# Reading the surface of SlyA with a three-helix minibinder

The surface in question belonged to SlyA, a transcriptional regulator from Clostridia. It was mostly helical and largely hydrophobic, with polar and charged side chains scattered along it, and a 73-residue minibinder covered it with three helices.

The target sequence: MDNNSKFCVELKVLVNSICRFLGQNSCDREGKNLTSIQLWIIHYLYENQGNDIFQRDLEVDFNIRRSTVSGIIQNMEKKGLISRESVERDARLKKITLTNDAMMLYQEMLAQITLIEKKMTENITEEEWTVFFRVLEKIKKNIQ

The starting binder: SSTEAAYSVLVLIMRGVISSMIEGAKTEEEREEFRFFERMLERMLRRGASLRSVLVLFYDLVRYARKIAEQNQ

Predicted complex (target, then binder):
């Protein structure tokens, strides 16, 4: 098997391995009713806890129309996943924050993500990462 | 960053896997999740992806696959 054929096979094996690991280790009872967009908004808010996040930031980052984001945010608020709070500098601005319930849901998922993240990067040197990423960037450029 | 760009190849492969699963979609709710998956894949391909964000996508894929498997029981 040449390097090109081995590359495609090994990537498929990697994807299957990641899915299997997450399927064996996931505990998702509380996350079962989340839509994909809701999960990703929770992820985004968690990663940006040090910043005030507004609806416009979600519109831009997710490339979604204002009316659509507004509906998603209203639904998430009804589910108790987020809250909206006025900021001191302008009472008309409402920052979006995660509730304690949403934090708990995300932390369960994060435990699984952190576990596989550590497993995947175990025993890989910085030099190996540098070469790997350089090769991937070249592949990306070749097919764009 | 270069790290974010590097994981884009995994996103390309995930596109094929996700598309295959969504071809079996039986409800409009499932199709709406497919449209969201497409947006996130497009974003990752355009901007690059961190390992954590790629793993969130895998987590979401596994969650979706379980939901479909339970509905087909």

All structures and outcomes here were computed, and none was measured. Each variant was built on the best design so far, called the reference, and compared with it. Swapped residues always belong to the binder, and the partners they touch belong to the target.

## Helix 3 and the hydrophobic patch

The first variant combined Phe36 to Tyr in helix 2 with Leu51 to Phe and Leu55 to Gln in helix 3. Phe36 had touched Ser36, Ile37 and Trp40, Leu51 had met Glu117, and Leu55 had nestled among Ile18, Ile113, Ile116, Glu117 and Met120. Think of this trio as neutral for predicted binding; the reference stayed. The binder shifted, Tyr36 had no steady partner, and Phe51 still met Glu117. Gln55 hydrogen-bonded to that glutamate, perhaps offsetting lost hydrophobic contact.

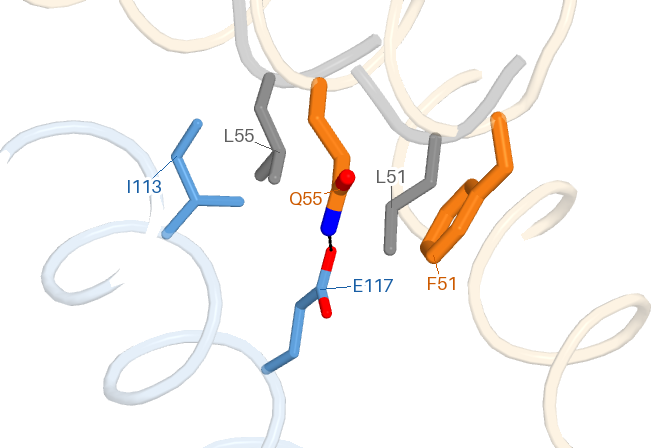
Leu55 to Gln and Leu51 to Phe near Ile113 and Glu117, with the old binder laid onto the new pose, old side chains gray, new ones orange and target residues blue. Only one of the repeated predictions is pictured each time, with dashes for its possible hydrogen bonds; the discussion ignores those that don't recur across predictions.

Next came Leu55 to Phe, in that same hydrophobic cluster, with Leu57 to Pro, where the leucine had leaned on Trp40. Predicted binding was greatly diminished, and no reliable pose emerged. Proline inside a helix removes a backbone hydrogen bond, making it a natural suspect, though the bulky phenylalanine may have contributed.

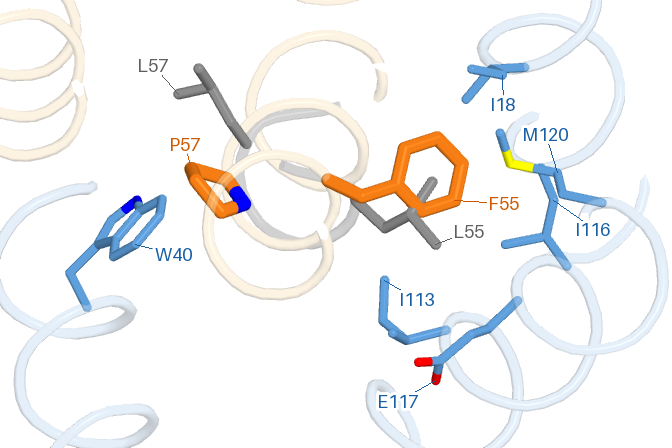
Leu55 to Phe and Leu57 to Pro laid onto the earlier pose, near Trp40, Ile113 and Glu117.

Ala5 to Gly in helix 1 was paired with Tyr59 to Val in helix 3. Ala5 had only grazed the target, while Tyr59 had spanned Leu22, Met109 and Ile113. Against the reference, modelled binding was inferior. The pose moved and Val59 kept only Leu22, suggesting that it was too short to bridge the patch.

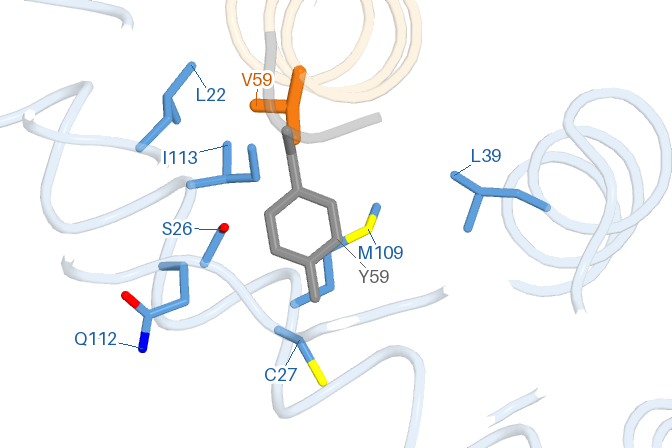
Tyr59 to Val among Leu22, Met109 and Ile113.

## Around the target's Ser36 and Leu39

Another variant brought together Met40 to Gln, Phe58 to Gly and Asp60 to Gln. Met40, in helix 2, had rested on Trp40 and Phe62. In helix 3, Phe58 had covered Val15, Ile18 and Cys19, and Asp60 had hydrogen-bonded to Ser36 beside Leu39. The predicted binding outlook was strongly negative. In a shifted pose, both glutamines hydrogen-bonded to Trp40, but Gly58 merely brushed Leu22. New polar contacts probably could not repay the loss of a large hydrophobic ring.

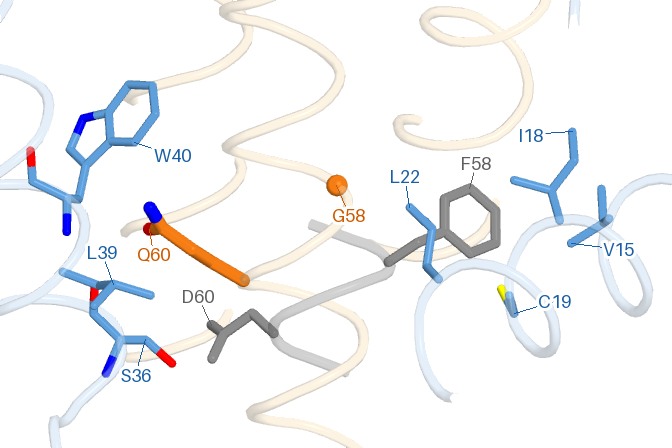
Asp60 to Gln and Phe58 to Gly, with Val15, Ile18, Cys19, Ser36 and Trp40.

The binder was then changed by Ala5 to Gly, again at the fringe, and Asp60 to Asn, beside Ser36 and Leu39. What followed was a predicted enhancement, and this variant became the reference. Gly5 barely reached the target, while Asn60 hydrogen-bonded to the backbone of Ser36 and kept Leu39. A neutral amide may suit this partly hydrophobic spot better than a charge, although neither swap was tested alone.

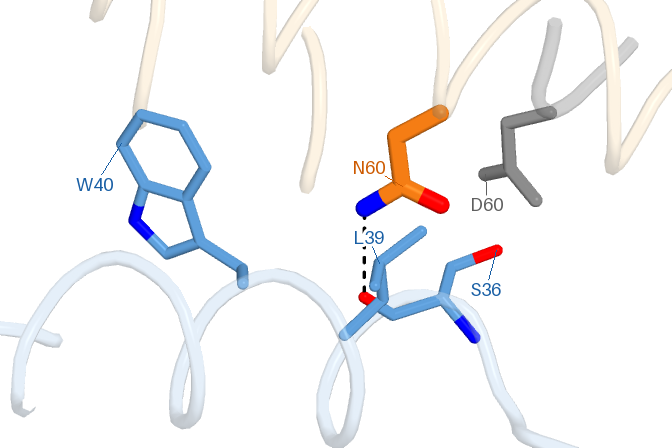
Asp60 to Asn beside Ser36, Leu39 and Trp40.

Arg43 to Tyr came with Asn60 to Phe. Arg43, in helix 2, had formed a salt bridge with Asp61, and Asn60 had held the Ser36 backbone. The pair was a downgrade to predicted binding. Tyr43 simply lay against Asp61, and Phe60 touched Leu39, Trp40 and Met109. The rings apparently did not make up for the polar links they displaced.

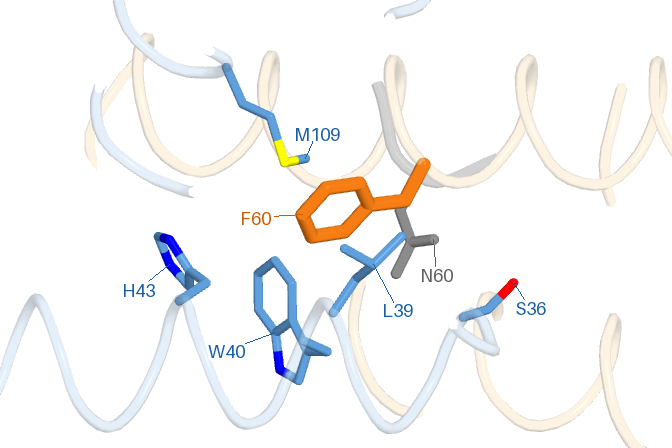
Asn60 to Phe near Ser36, Leu39, Trp40 and Met109.

Tyr59 to Val was examined alone, replacing a ring that now touched Leu39, Met109 and Ile113. Modelled binding was diminished by it. Valine reached Leu22 and Ile113 but neither Leu39 nor Met109. With no other swap involved, the loss belonged to this position, most likely through reduced reach.

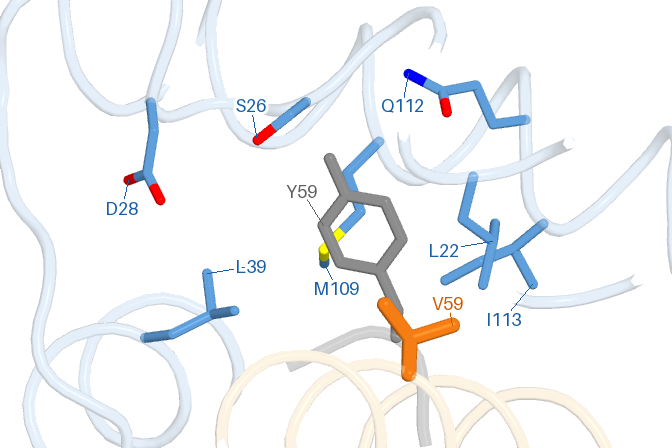
Tyr59 to Val with Leu22, Leu39, Met109 and Ile113.

## Helix 1 and the length of helix 3

Tyr7 to Lys and Gly16 to Ile altered helix 1 residues that had no steady partner in the reference. This variant proved superior in predicted binding and took over as the reference. Lys7 also lacked a steady partner, and Ile16 only grazed Leu11, so their contacts explained little. Replacing glycine may have steadied the helix; elsewhere, the binder's Ser2 picked up Thr121.

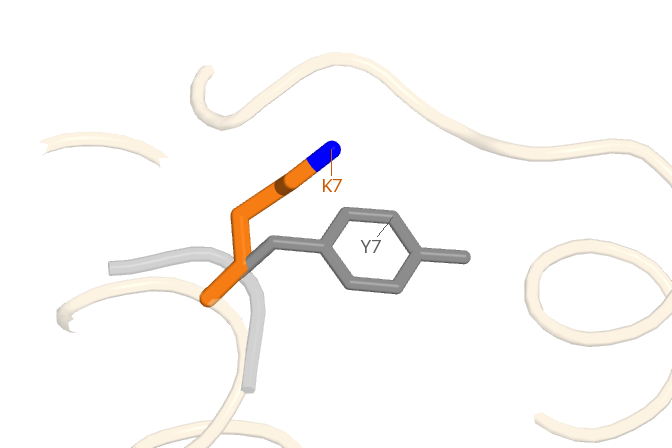
Tyr7 to Lys, with no target residue close enough to be drawn.

Leu55 to Phe returned, this time with its neighbor Val56 to Leu. Leu55 had touched Ile113, Ile116 and Glu117, and Val56 had sat against Trp40, His43 and Met109. The computed outlook for binding was sharply negative. Phe55 lost Ile116 and Leu56 lost Met109. Larger side chains reached less of the target, hinting at a snug fit here.

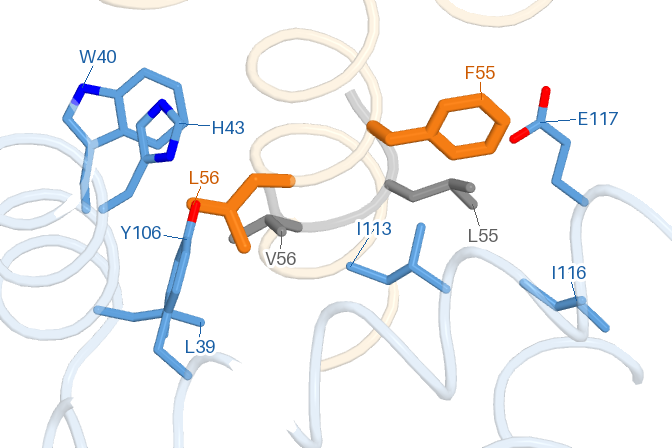
Val56 to Leu and Leu55 to Phe, near Trp40, His43, Ile113 and Ile116.

Tyr59 to Val was applied to this reference too, where the tyrosine touched Leu22, Cys27, Leu39, Met109 and Ile113. A severe impairment of predicted binding followed. Valine again held just Leu22 and Ile113. The penalty may have been larger because the ring had been covering more of the surface.

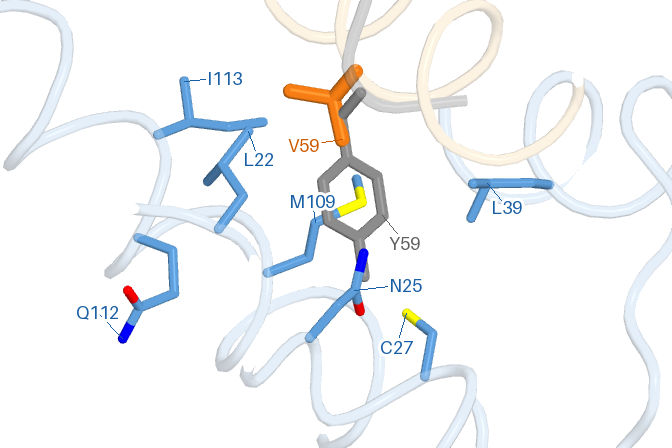
Tyr59 to Val with Leu22, Cys27, Leu39, Met109 and Ile113.

Leu51 to Tyr, Val56 to Asn and Arg66 to Ser ran along helix 3. Leu51 had met Glu117, Val56 had touched Trp40, His43 and Met109, and Arg66 had hydrogen-bonded to the Cys19 backbone. Together they were a major downgrade to modelled binding. Tyr51 gained a hydrogen bond to Glu117 and Ser66 kept the one to Cys19, but Asn56 lost Met109, as leucine had. Valine's compact, nonpolar shape may have mattered, though the binder's Ser2 also lost its partners.

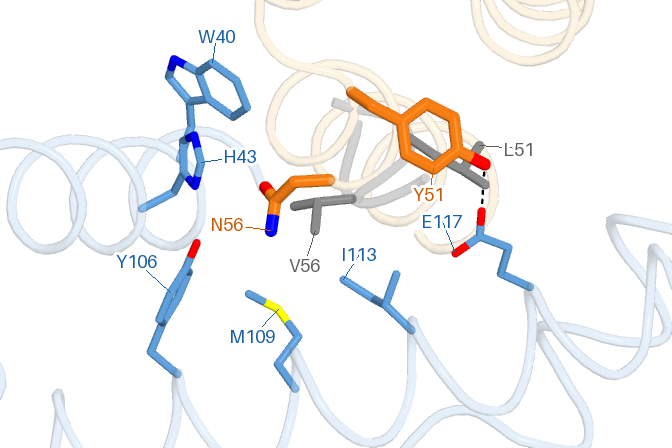
Val56 to Asn and Leu51 to Tyr, with Trp40, His43, Met109 and Glu117.

## The rim, from Asp28 to Trp129

Ala6 to Phe was examined with Arg63 to Tyr. Ala6, in helix 1, had skimmed Met120, Thr121 and Trp129. Arg63, in helix 3, had formed a salt bridge with Asp28 and a hydrogen bond to the Leu34 backbone. Predicted binding was reduced. Phe6 settled onto alanine's neighbors and Glu117, but Tyr63 touched only Arg29. Losing the arginine's grip on the target's loop plausibly outweighed the added packing.

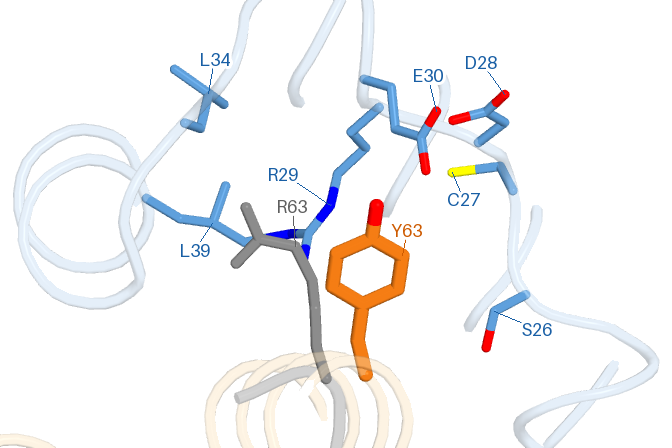
Arg63 to Tyr beside Asp28, Arg29 and Leu34.

The next variant held Ala6 to Lys, Ile13 to Thr and Tyr64 to Gln. Ala6 had made only those glancing contacts, Ile13 in helix 1 had touched Leu11, Leu14 and Val15, and Tyr64 in helix 3 had grazed Ser36. Its computed binding was superior, making it the new reference. Lys6 formed a salt bridge with Glu117 and lay along Thr121 and Trp129. Thr13 kept only Val15, and Gln64 settled against Ser36. The charge pairing was an appealing explanation, but the credit remained shared.

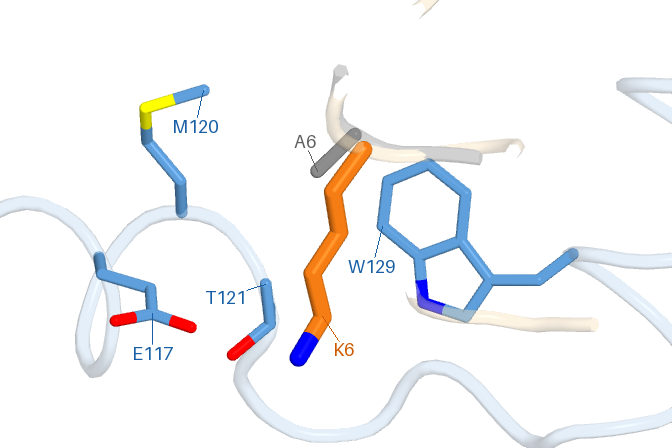
Ala6 to Lys with Glu117, Thr121 and Trp129.

Tyr59 to Met was joined by Arg66 to Tyr. Tyr59 had hydrogen-bonded to Gln112 while touching Leu22, Ser26, Leu39, Met109 and Ile113, and Arg66 had rested on Gly23. The predicted outlook for binding was negative. Tyr66 moved to Arg20, and Met59, like valine, retained only Leu22 and Ile113. Length without a broad ring seemed insufficient.

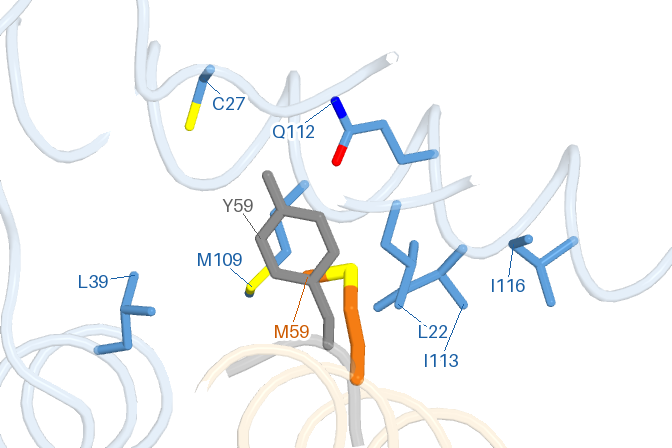
Tyr59 to Met among Leu22, Leu39, Met109, Gln112 and Ile113.

The binder next received Lys6 to Leu, Asn60 to His and Val62 to Leu. Lys6 had paired with Glu117, Asn60 had bonded to the Ser36 backbone, and Val62 in helix 3 had touched Cys19 and Leu22. The result was a steep fall in predicted binding. Leu6 lay on Met120 and Trp129, His60 kept only Leu39, and Leu62 traded Leu22 for Val15. Giving up the salt bridge and the hydrogen bond together was probably costly.

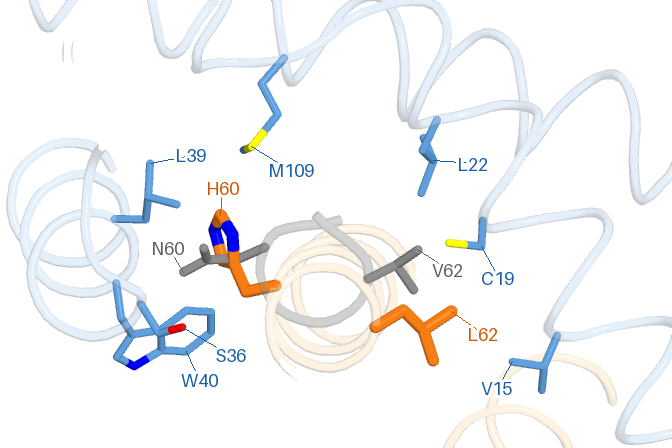
Asn60 to His and Val62 to Leu, with Val15, Cys19, Leu22, Ser36 and Leu39.

Val9 to Leu was a lone swap in helix 1, where the valine had touched Trp129 and Phe132. Think of it as an upgrade to predicted binding; it became the reference. Leu9 kept Phe132 and exchanged Trp129 for Ile18. The longer side chain likely filled the hydrophobic space between those target helices more fully.

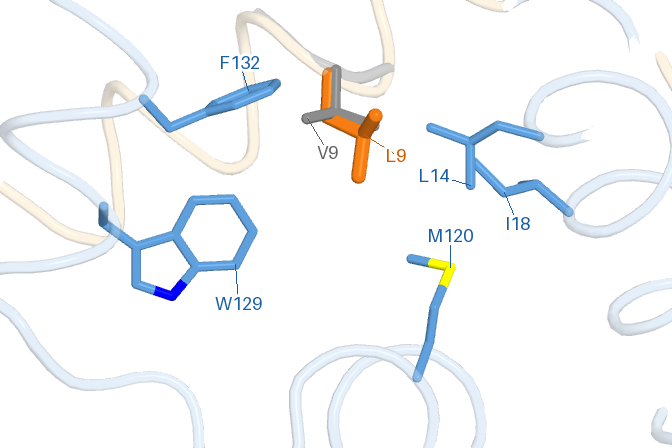
Val9 to Leu with Ile18, Trp129 and Phe132.

## Helix 2 beside the target's Trp40

Phe36 to Trp and Phe37 to Tyr were examined together. Phe36 had fitted against Ile37, Trp40, Phe62 and Ile64, and Phe37 had touched Ser36. Modelled binding was weakened. Tyr37 added a hydrogen bond to Ser36, but Trp36 lost Phe62 and Ile64, suggesting that the larger ring fitted this corner less well.

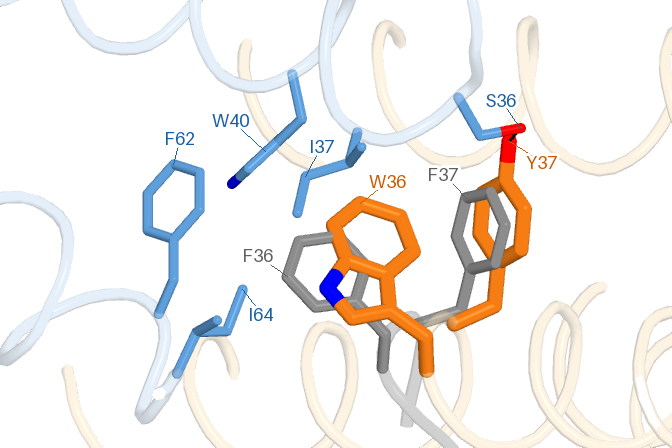
Phe36 to Trp and Phe37 to Tyr, with Ser36, Ile37, Trp40, Phe62 and Ile64.

Thr13 to Ile, Phe37 to Thr and Asn60 to Tyr altered all three helices. Thr13 had touched Val15, Phe37 had met Ser36, and Asn60 had bonded to that serine's backbone. Against the reference, predicted binding was far inferior. Ile13 kept Val15, Thr37 had no steady partner, and the binder's Phe36 lost Phe62 and Ile64. Tyr60 preserved the backbone hydrogen bond, so that bond alone was not enough. Its bulk, or the missing ring at position 37, may have unsettled the nearby packing.

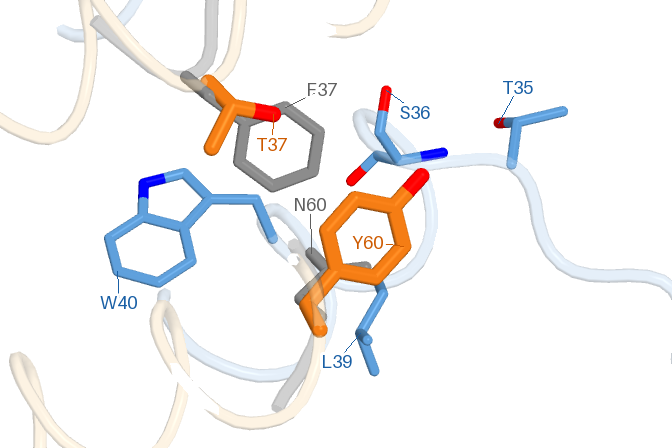
Asn60 to Tyr and Phe37 to Thr, near Thr35, Ser36, Leu39 and Trp40.

## What SlyA wants from a binder

The best design overall was the one completed by Val9 to Leu. It also carried Ala5 to Gly, Ala6 to Lys, Tyr7 to Lys, Ile13 to Thr, Gly16 to Ile, Asp60 to Asn and Tyr64 to Gln. Its interface was confidently modelled, and its predicted binding was far better than the starting binder's.

The final sequence: SSTEGKKSLLVLTMRIVISSMIEGAKTEEEREEFRFFERMLERMLRRGASLRSVLVLFYNLVRQARKIAEQNQ

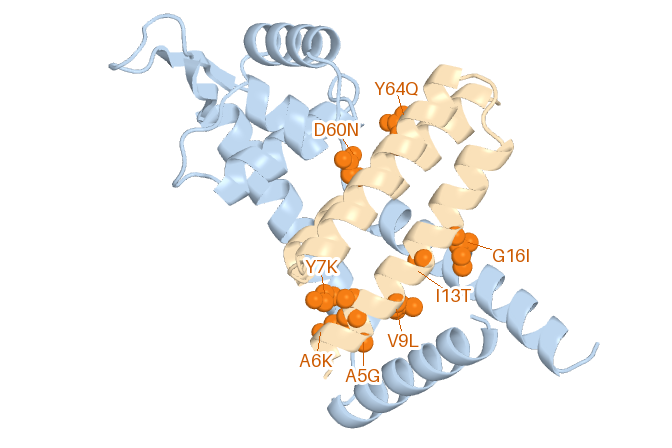
The whole final complex, with the target pale blue, the binder pale orange and side chains that differ from the start as orange spheres.

The predictions favored a closely fitted hydrophobic center. The clearest evidence, from single swaps, supported the binder's Tyr59 across Leu22, Leu39, Met109 and Ile113, and its Leu9 against Ile18 and Phe132. Combined swaps pointed more tentatively to phenylalanines at binder positions 36 and 58 and a compact valine at 56. Leucine suited position 55, although a variant with glutamine there held level.

Around that center, the predictions favored well-matched polar groups: the binder's Lys6 with Glu117, Arg43 with Asp61, Arg63 with Asp28, and a small neutral Asn60 against the Ser36 backbone. They argued against shrinking the binder's rings at 58 and 59, adding bulk at 55, 56 or 60, putting proline in helix 3, and trading salt bridges for hydrophobic side chains.